# Mutating a minibinder against a BadM/Rrf2 family transcriptional regulator

The starting design was a helical minibinder of 65 residues, modelled against a BadM/Rrf2 family transcriptional regulator from Gammaproteobacteria.

Target sequence: MKINTFTNLAFRALIYMALRKNHLVKTSEIADAYFVSFNHLKKVVSLLIDAGYITAMKGRGGGITLAKNAEEINLGDVFRLTVEDVALAECFASPTNKCVISPACRLKSILHNAADKFISELDQFTLHDLVKDREGALAMHLAIDFIEVE

Starting binder: SSIKEFAEAAVESGDEDDLFTALILMDEAGLDPDNNGFSDEMYDLIFDADPGTMKEIIRKILAAA

Predicted complex (target, then binder):
């Protein structure tokens, strides 16, 4: 199973900004840290702004920062926001249930329940849980000059 | 400084980050060529835009404001 590139990039962007807590971050800094194009991040940034996870600010150079504390950003919620194909049970949406006749209907039900459990496991964690007790190691890996927080 | 001043500075510098930030702030402020907020079609253009194209979009918004 693979998580789509968009969802992965959304988590990475949030991690980067959590490490730079209380600072404006350039979108290009995130792009450079993860070796992705600036244009790929535009969609991620726009979606996270619309959902209220990050905010853009003018000022000296401008930039983006977390709009919520990392403890308030639920991983399950971010996953649901960024993934388009979570449900495999399209036949549950049909009143006639046209695909119920084969053993595949039972398999789809099992896979749907497994996906729900995967997402509900993420509901137990926040963005803070991804960075706490690891800030120095993460900053070194991302080549961030660690600015003292607070 | 105002969002308009920030956007003008971004156009002058050509900085990719500042151009994108300016477009976000202009959308949040309700600035757009038709004063209706940025459409999905406008965002499709912005997401694929190079700095030159972002400058042109910003200039059009500023001229209409």
């Amino acid at each position: 199973m693979k998580i789509n590139t968009f969802t992965n990039l959304a988590f990475r962007a949030l991690i980067y900004m959590a490490l730079r807590k209380n600072h404006l971050v350039k979108t290009s800094e995130i792009a450079d840290a993860y070796f992705v194009s600036f244009n790929h991040l535009k969609k991620v940034v726009s979606l996270l702004i619309d959902a209220g996870y990050i905010t853009a600010m003018k000022g000296r150079g401008g930039g983006i920062t977390l709009a919520k504390n990392a403890e308030e950003i639920n991983l399950g919620d971010v996953f649901r926001l960024t993934v388009e194909d979570v449900a495999l049970a399209e036949c549950f949406a049909s009143p006639t249930n046209k695909c119920v006749i084969s053993p595949a209907c039972r398999l789809k039900s099992i896979l749907h329940n497994a996906a729900d459990k995967f997402i509900s496991e993420l509901d137990q964690f926040t963005l803070h849980d991804l960075v706490k007790d690891r800030e120095g190691a993460l900053a070194m890996h991302l080549a961030i000059d660690f600015i003292e927080v607070e | 400084s105002s969002i308009k001043e920030f956007a003008e500075a971004a156009v002058e510098s050509g900085d990719e980050d500042d151009l994108f930030t300016a477009l976000i702030l202009m959308d949040e402020a309700g600035l757009d060529p038709d004063n209706n907020g940025f459409s999905d079609e406008m965002y499709d253009l912005i997401f694929d835009a190079d700095p030159g194209t972002m400058k042109e979009i910003i200039r059009k918004i500023l001229a209409a404001a």

The binder's second helix made much of the interface. Its Glu16 and Phe20 lay against target Phe38, Asp17 hydrogen-bonded to target Thr27 and Ser28, and Asp18 formed a salt bridge with target Lys26. Farther along, Ile24 and Leu25 covered the strand carrying target Ala56. On one flank, the binder's first helix met target Lys58, Gly61 and Gly62; on the other, binder Phe47 rested on the helix bearing target Lys42.

All structures and binding changes here came from computational evaluation of predicted interfaces, not from measurement. Each candidate was compared with the parent sequence, the best design up to that point.

## Candidate 1: Ser2→Glu + Asp48→Tyr

Following Ser2→Glu + Asp48→Tyr, the complex was predicted to be far less stable, and no reliable binding pose emerged. Ser2 had only grazed target Lys58, and Asp48 target Asn39. Such marginal contacts did not explain so large a loss, and neither mutation could be singled out. Both were discarded.

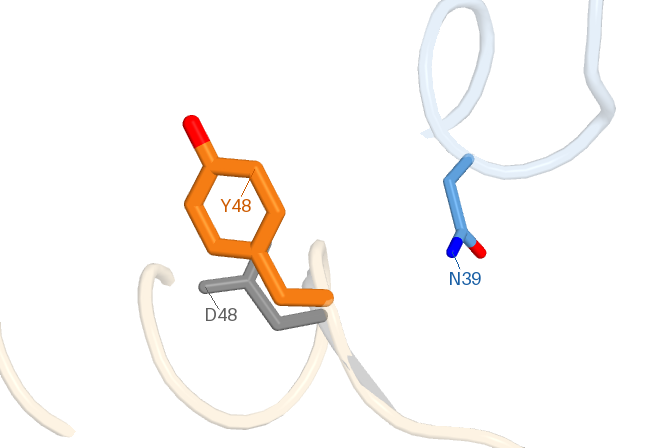
Asp48→Tyr near target Asn39, with the old side chain in gray, the new one in orange and the target in blue. In every panel, a dashed line is a polar contact in that particular model; the text follows the consensus of the predictions, so the two can differ.

## Candidate 2: Phe6→Val + Asp18→Asn

This variant's modelled grip on the target was looser than before. Val6 still reached target Lys58 but lost the ring's contacts with Gly61 and Gly62, although binder Thr21 now touched Gly62. Asn18 held target Lys26 by a neutral hydrogen bond in place of the salt bridge. Either change could have been costly, and the parent sequence stayed.

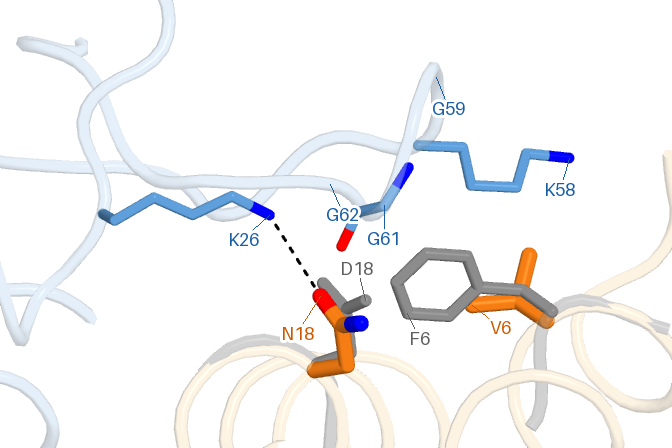
Phe6→Val + Asp18→Asn with target Lys26, Lys58, Gly59, Gly61 and Gly62.

## Candidate 3: Glu16→Lys

Predicted affinity for the Glu16→Lys variant went down sharply, and it could not be placed with confidence. Glu16 had leaned against target Phe38. Lysine could in principle do the same, so the likelier problem was its positive charge, brought toward a lysine-rich surface. It was not kept.

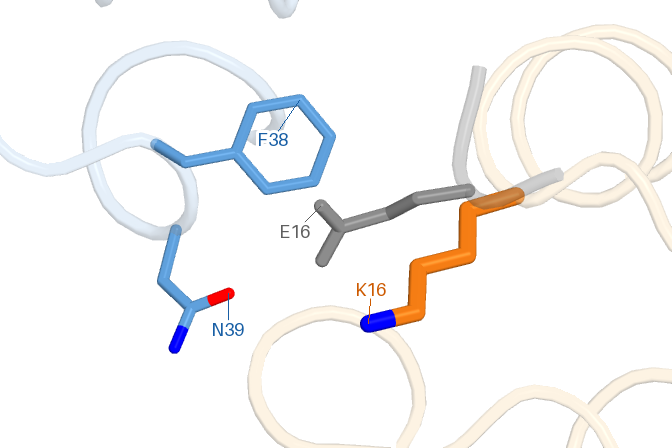
Glu16→Lys beside target Phe38 and Asn39.

## Candidate 4: Phe20→Trp

With Phe20→Trp, the computed complex was more stable. Tryptophan kept the contacts with target Phe38, Lys42 and Val45, and extended to Thr27, which it both touched and hydrogen-bonded. The indole probably filled the site better while supplying a donor that phenylalanine lacks. Elsewhere, the backbone of binder Ala49 gained a hydrogen bond to target Asn39, and binder Ile3 slipped off target Lys58. This became the parent sequence.

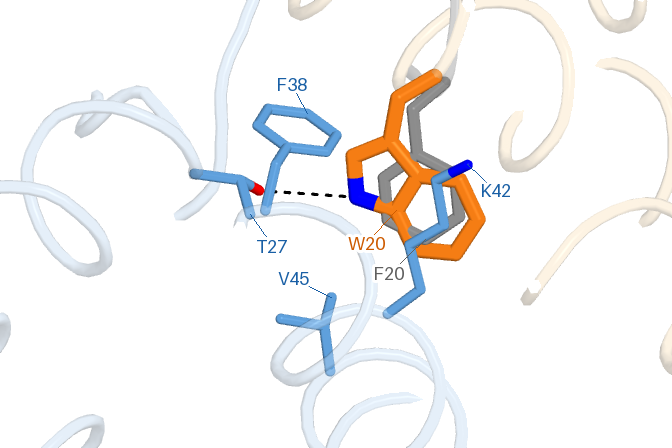
Phe20→Trp among target Thr27, Phe38, Lys42 and Val45.

## Candidate 5: Glu16→Lys

On the Trp20 background, Glu16→Lys gave a far looser predicted grip. Once more, no trustworthy pose replaced the one in which Glu16 met target Phe38. The added contacts of Trp20 apparently could not offset the charge reversal, and Glu16 remained.

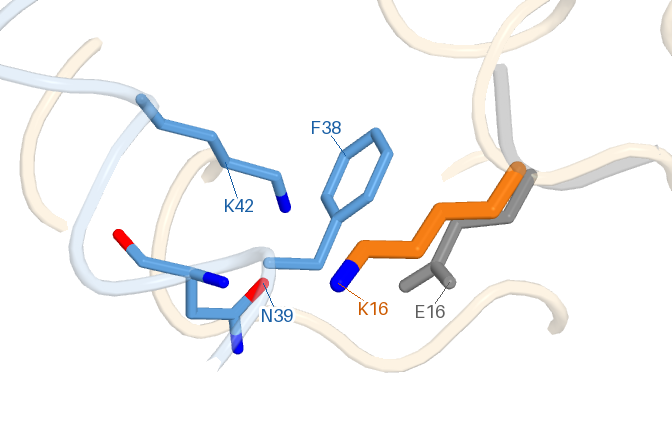
Glu16→Lys laid onto the earlier design's pose, near target Phe38, Asn39 and Lys42.

## Candidate 6: Phe47→Gln

Expected affinity fell steeply with Phe47→Gln, leaving no convincing bound arrangement. The ring had lain across target Lys42, Lys43 and Ser46. Lysine side chains are largely hydrocarbon below their charged tips, and a polar amide was probably poor cover for them. Phe47 was retained.

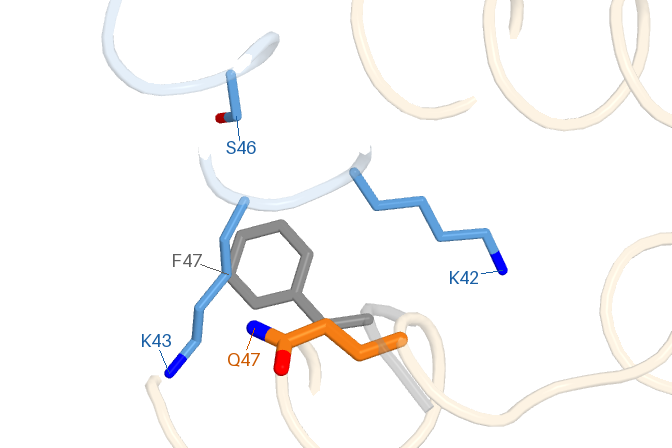
Phe47→Gln against target Lys42, Lys43 and Ser46.

## Candidate 7: Glu16→Leu + Glu28→Lys

Following Glu16→Leu + Glu28→Lys, the modelled complex was less stable. Leu16 still touched target Phe38, and Lys28 formed a salt bridge with target Asp50, where Glu28 had merely brushed Ile49. However, binder Asp18 lost its salt bridge to target Lys26, and binder Ala49 its hydrogen bond to target Asn39. The new ion pair evidently did not make up for the other changes, and the pair of mutations was dropped.

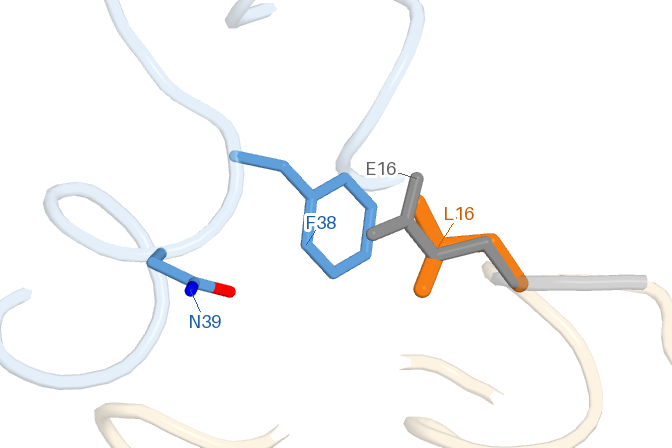
Glu16→Leu beside target Phe38 and Asn39.

## Candidate 8: Phe6→Leu + Asp17→Glu

The predicted hold of this variant was far weaker, with no dependable pose. Asp17 had nestled among target Lys26, Ser28 and Phe38, hydrogen-bonding to the backbone of Thr27 and Ser28 and to the Ser28 side chain. An extra methylene could easily have misplaced that carboxylate. But the Phe6 ring was also removed from the target's glycine loop, so the cause stayed unresolved. Neither mutation was carried forward.

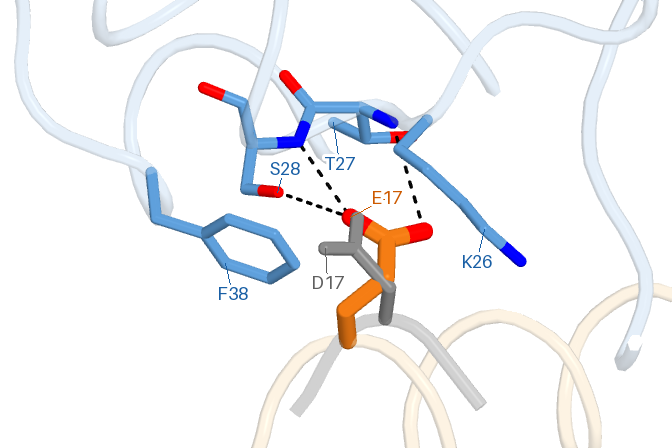
Asp17→Glu with target Lys26, Thr27, Ser28 and Phe38.

## Candidate 9: Thr21→Asn

Predicted affinity for the Thr21→Asn variant stayed about the same. Asn21 kept threonine's contact with target Gly62, reached Gly63 and hydrogen-bonded to the backbone of Met57, while binder Ala49 let go of target Asn39. The gains and the loss may have cancelled, and the parent sequence kept Thr21.

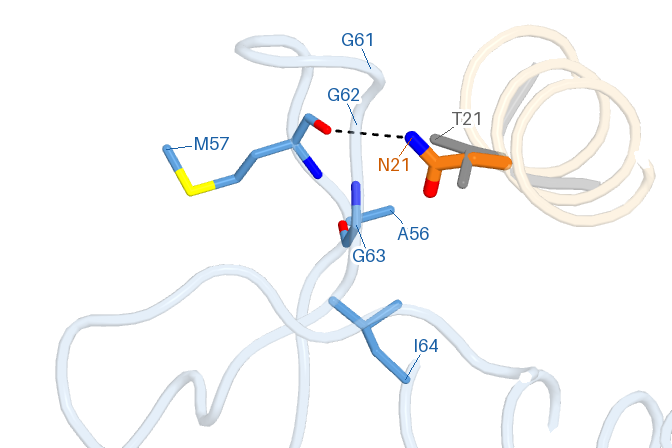
Thr21→Asn near target Ala56, Met57 and the stretch from Gly61 to Ile64.

## Candidate 10: Glu16→Asp

After Glu16→Asp, the complex was computed to be less stable. Aspartate preserved the charge and still met target Phe38, but the hydrogen bond from binder Ala49 to target Asn39 disappeared. That bond had also gone in candidate 9 at no clear cost, so it was an incomplete explanation. Taken with the lysine and leucine variants, the result suggested that both glutamate's reach and its charge mattered. Glu16 stayed.

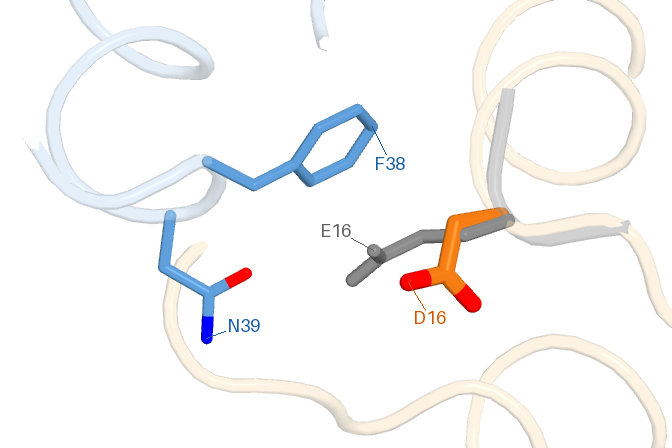
Glu16→Asp beside target Phe38 and Asn39.

## Candidate 11: Asp18→Tyr

The Asp18→Tyr variant's predicted grip was much looser, and its placement became uncertain. Asp18 had paired with target Lys26 and sat against Gly61. Tyrosine removed the charge and probably crowded the loop, which would fit the milder loss in the candidate carrying the smaller Asn18. It was rejected.

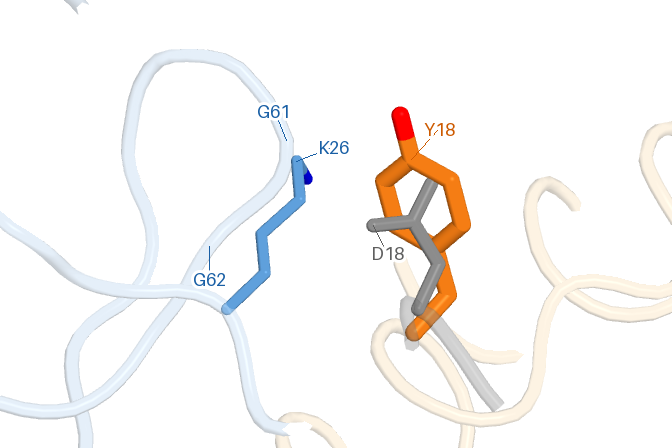
Asp18→Tyr laid onto the earlier design's pose, near target Lys26, Gly61 and Gly62.

## Candidate 12: Phe47→Met

Modelled affinity was essentially unchanged by Phe47→Met. Methionine gave up target Ser46 but still covered Lys42 and Lys43. Set beside the glutamine result, this implied that nonpolar bulk mattered more here than aromaticity. With no clear gain, Phe47 remained.

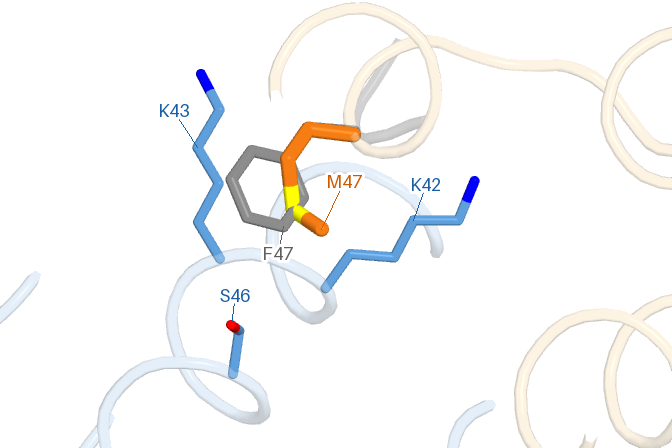
Phe47→Met against target Lys42, Lys43 and Ser46.

## Candidate 13: Tyr43→Trp

Following Tyr43→Trp, the predicted complex was more stable. Tyr43 had only skimmed target Ser46, and Trp43 made no persistent contact with the target, so the contacts did not account for the gain. Better packing within the binder was one untested possibility. Trp43 joined Trp20 in the parent sequence.

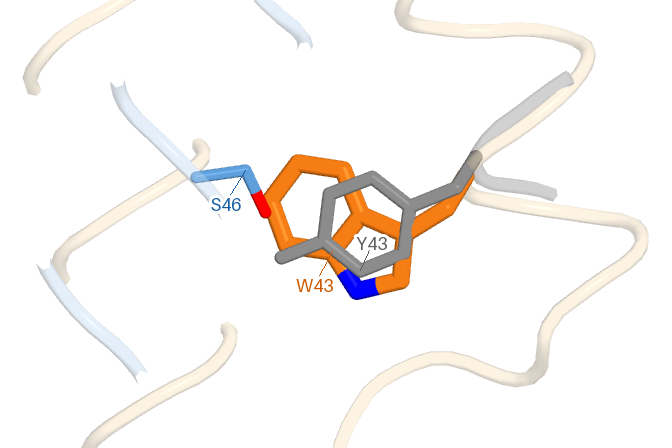
Tyr43→Trp near target Ser46.

## Candidate 14: Ile24→Leu + Gly37→Arg

This variant was expected to grip the target more tightly than before. Leu24 covered target Ile49 and Ala56, as isoleucine had. Gly37, in a binder loop, had made no lasting contact, whereas Arg37 formed a salt bridge with target Asp50. That bridge was the visible difference, but leucine's shape or helix preference might also have helped, and neither mutation was tested alone. Both entered the parent sequence.

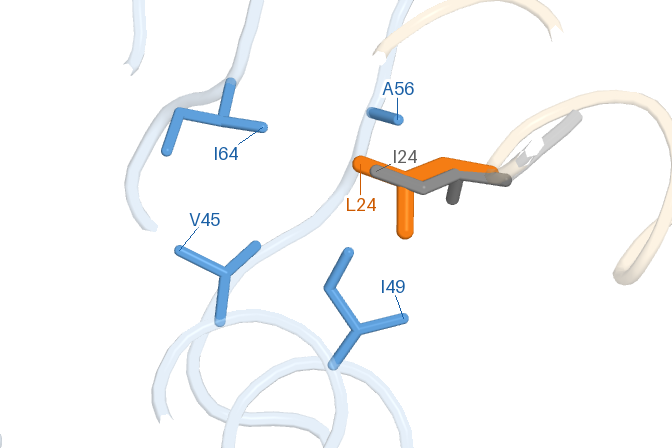
Ile24→Leu with target Val45, Ile49, Ala56 and Ile64.

## Candidate 15: Phe47→Ala + Lys55→Gln

Predicted affinity for the Phe47→Ala + Lys55→Gln variant went down. Ala47 touched only target Lys43, losing Lys42 and Ser46, although binder Trp43 now settled against Ser46. Position 55 stayed clear of the target with either residue. Lost nonpolar cover at position 47 was therefore the likelier cause, and both mutations were set aside.

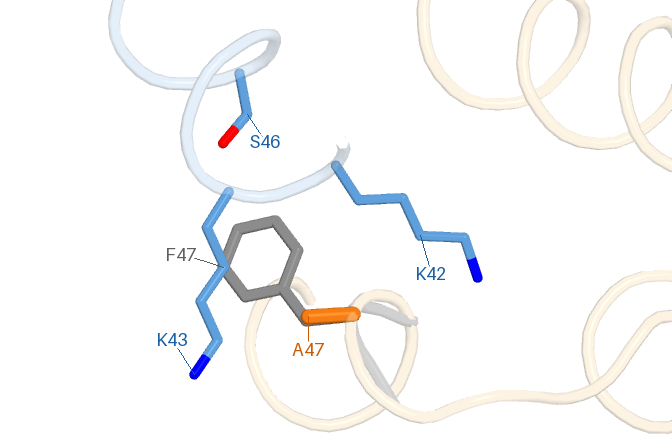
Phe47→Ala against target Lys42, Lys43 and Ser46.

## Candidate 16: Ile3→Val

With Ile3→Val, the modelled complex was about equally stable. Ile3 was back against target Lys58 in the parent sequence, and valine made the same contact, suggesting that the extra carbon contributed little. Ile3 was retained.

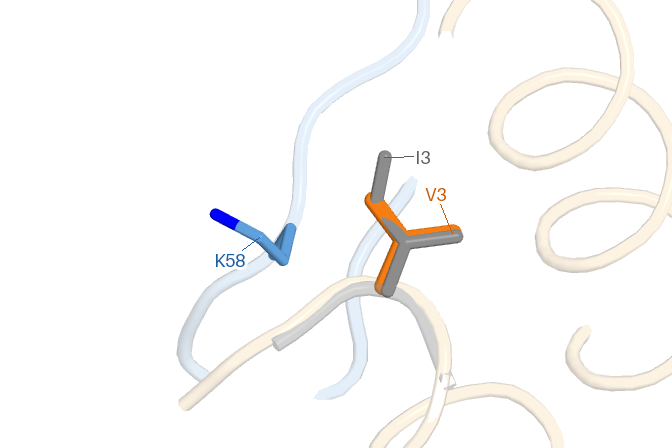
Ile3→Val beside target Lys58.

## What the predictions favor

The best design was candidate 14, carrying Phe20→Trp + Ile24→Leu + Gly37→Arg + Tyr43→Trp. It was predicted to bind far better than the starting design, with a confidently modelled interface.

Final binder: SSIKEFAEAAVESGDEDDLWTALLLMDEAGLDPDNNRFSDEMWDLIFDADPGTMKEIIRKILAAA

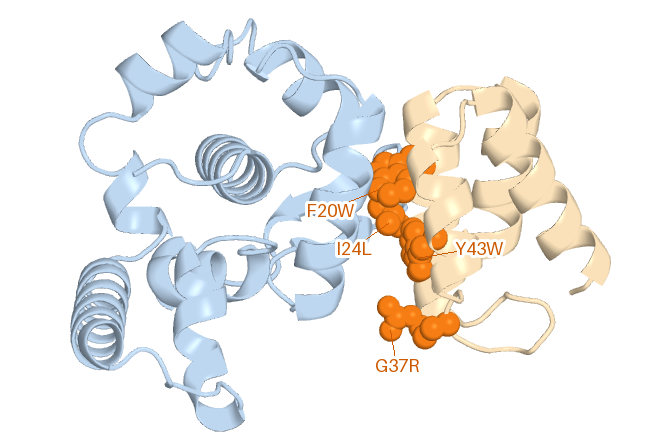
The final complex, with the target in pale blue, the binder in pale orange and the side chains changed from the start as orange spheres.

The predictions favored a nonpolar core: tryptophan at binder position 20, reaching target Thr27, Phe38, Lys42 and Val45, with leucines at 24 and 25 over the Ala56 strand. Position 47 needed a large hydrophobic residue, phenylalanine or methionine, across target Lys42 and Lys43. Tryptophan was preferred at 43 for reasons that remained unclear, while positions 3 and 21 tolerated conservative changes.

Around that core, the favored charges complemented the target. Glu16, Asp17 and Asp18 faced target Phe38, Ser28 and Lys26, and Arg37 met target Asp50, although its benefit was seen only together with Leu24.

The clearest things to avoid were a positive or shortened side chain at 16, a bulky neutral one at 18 and a polar one at 47. Shrinking Phe6 or Phe47, lengthening Asp17 and replacing Ser2 or Asp48 occurred only in double mutants, but all of those lost predicted affinity, so the original residues were the safer choice.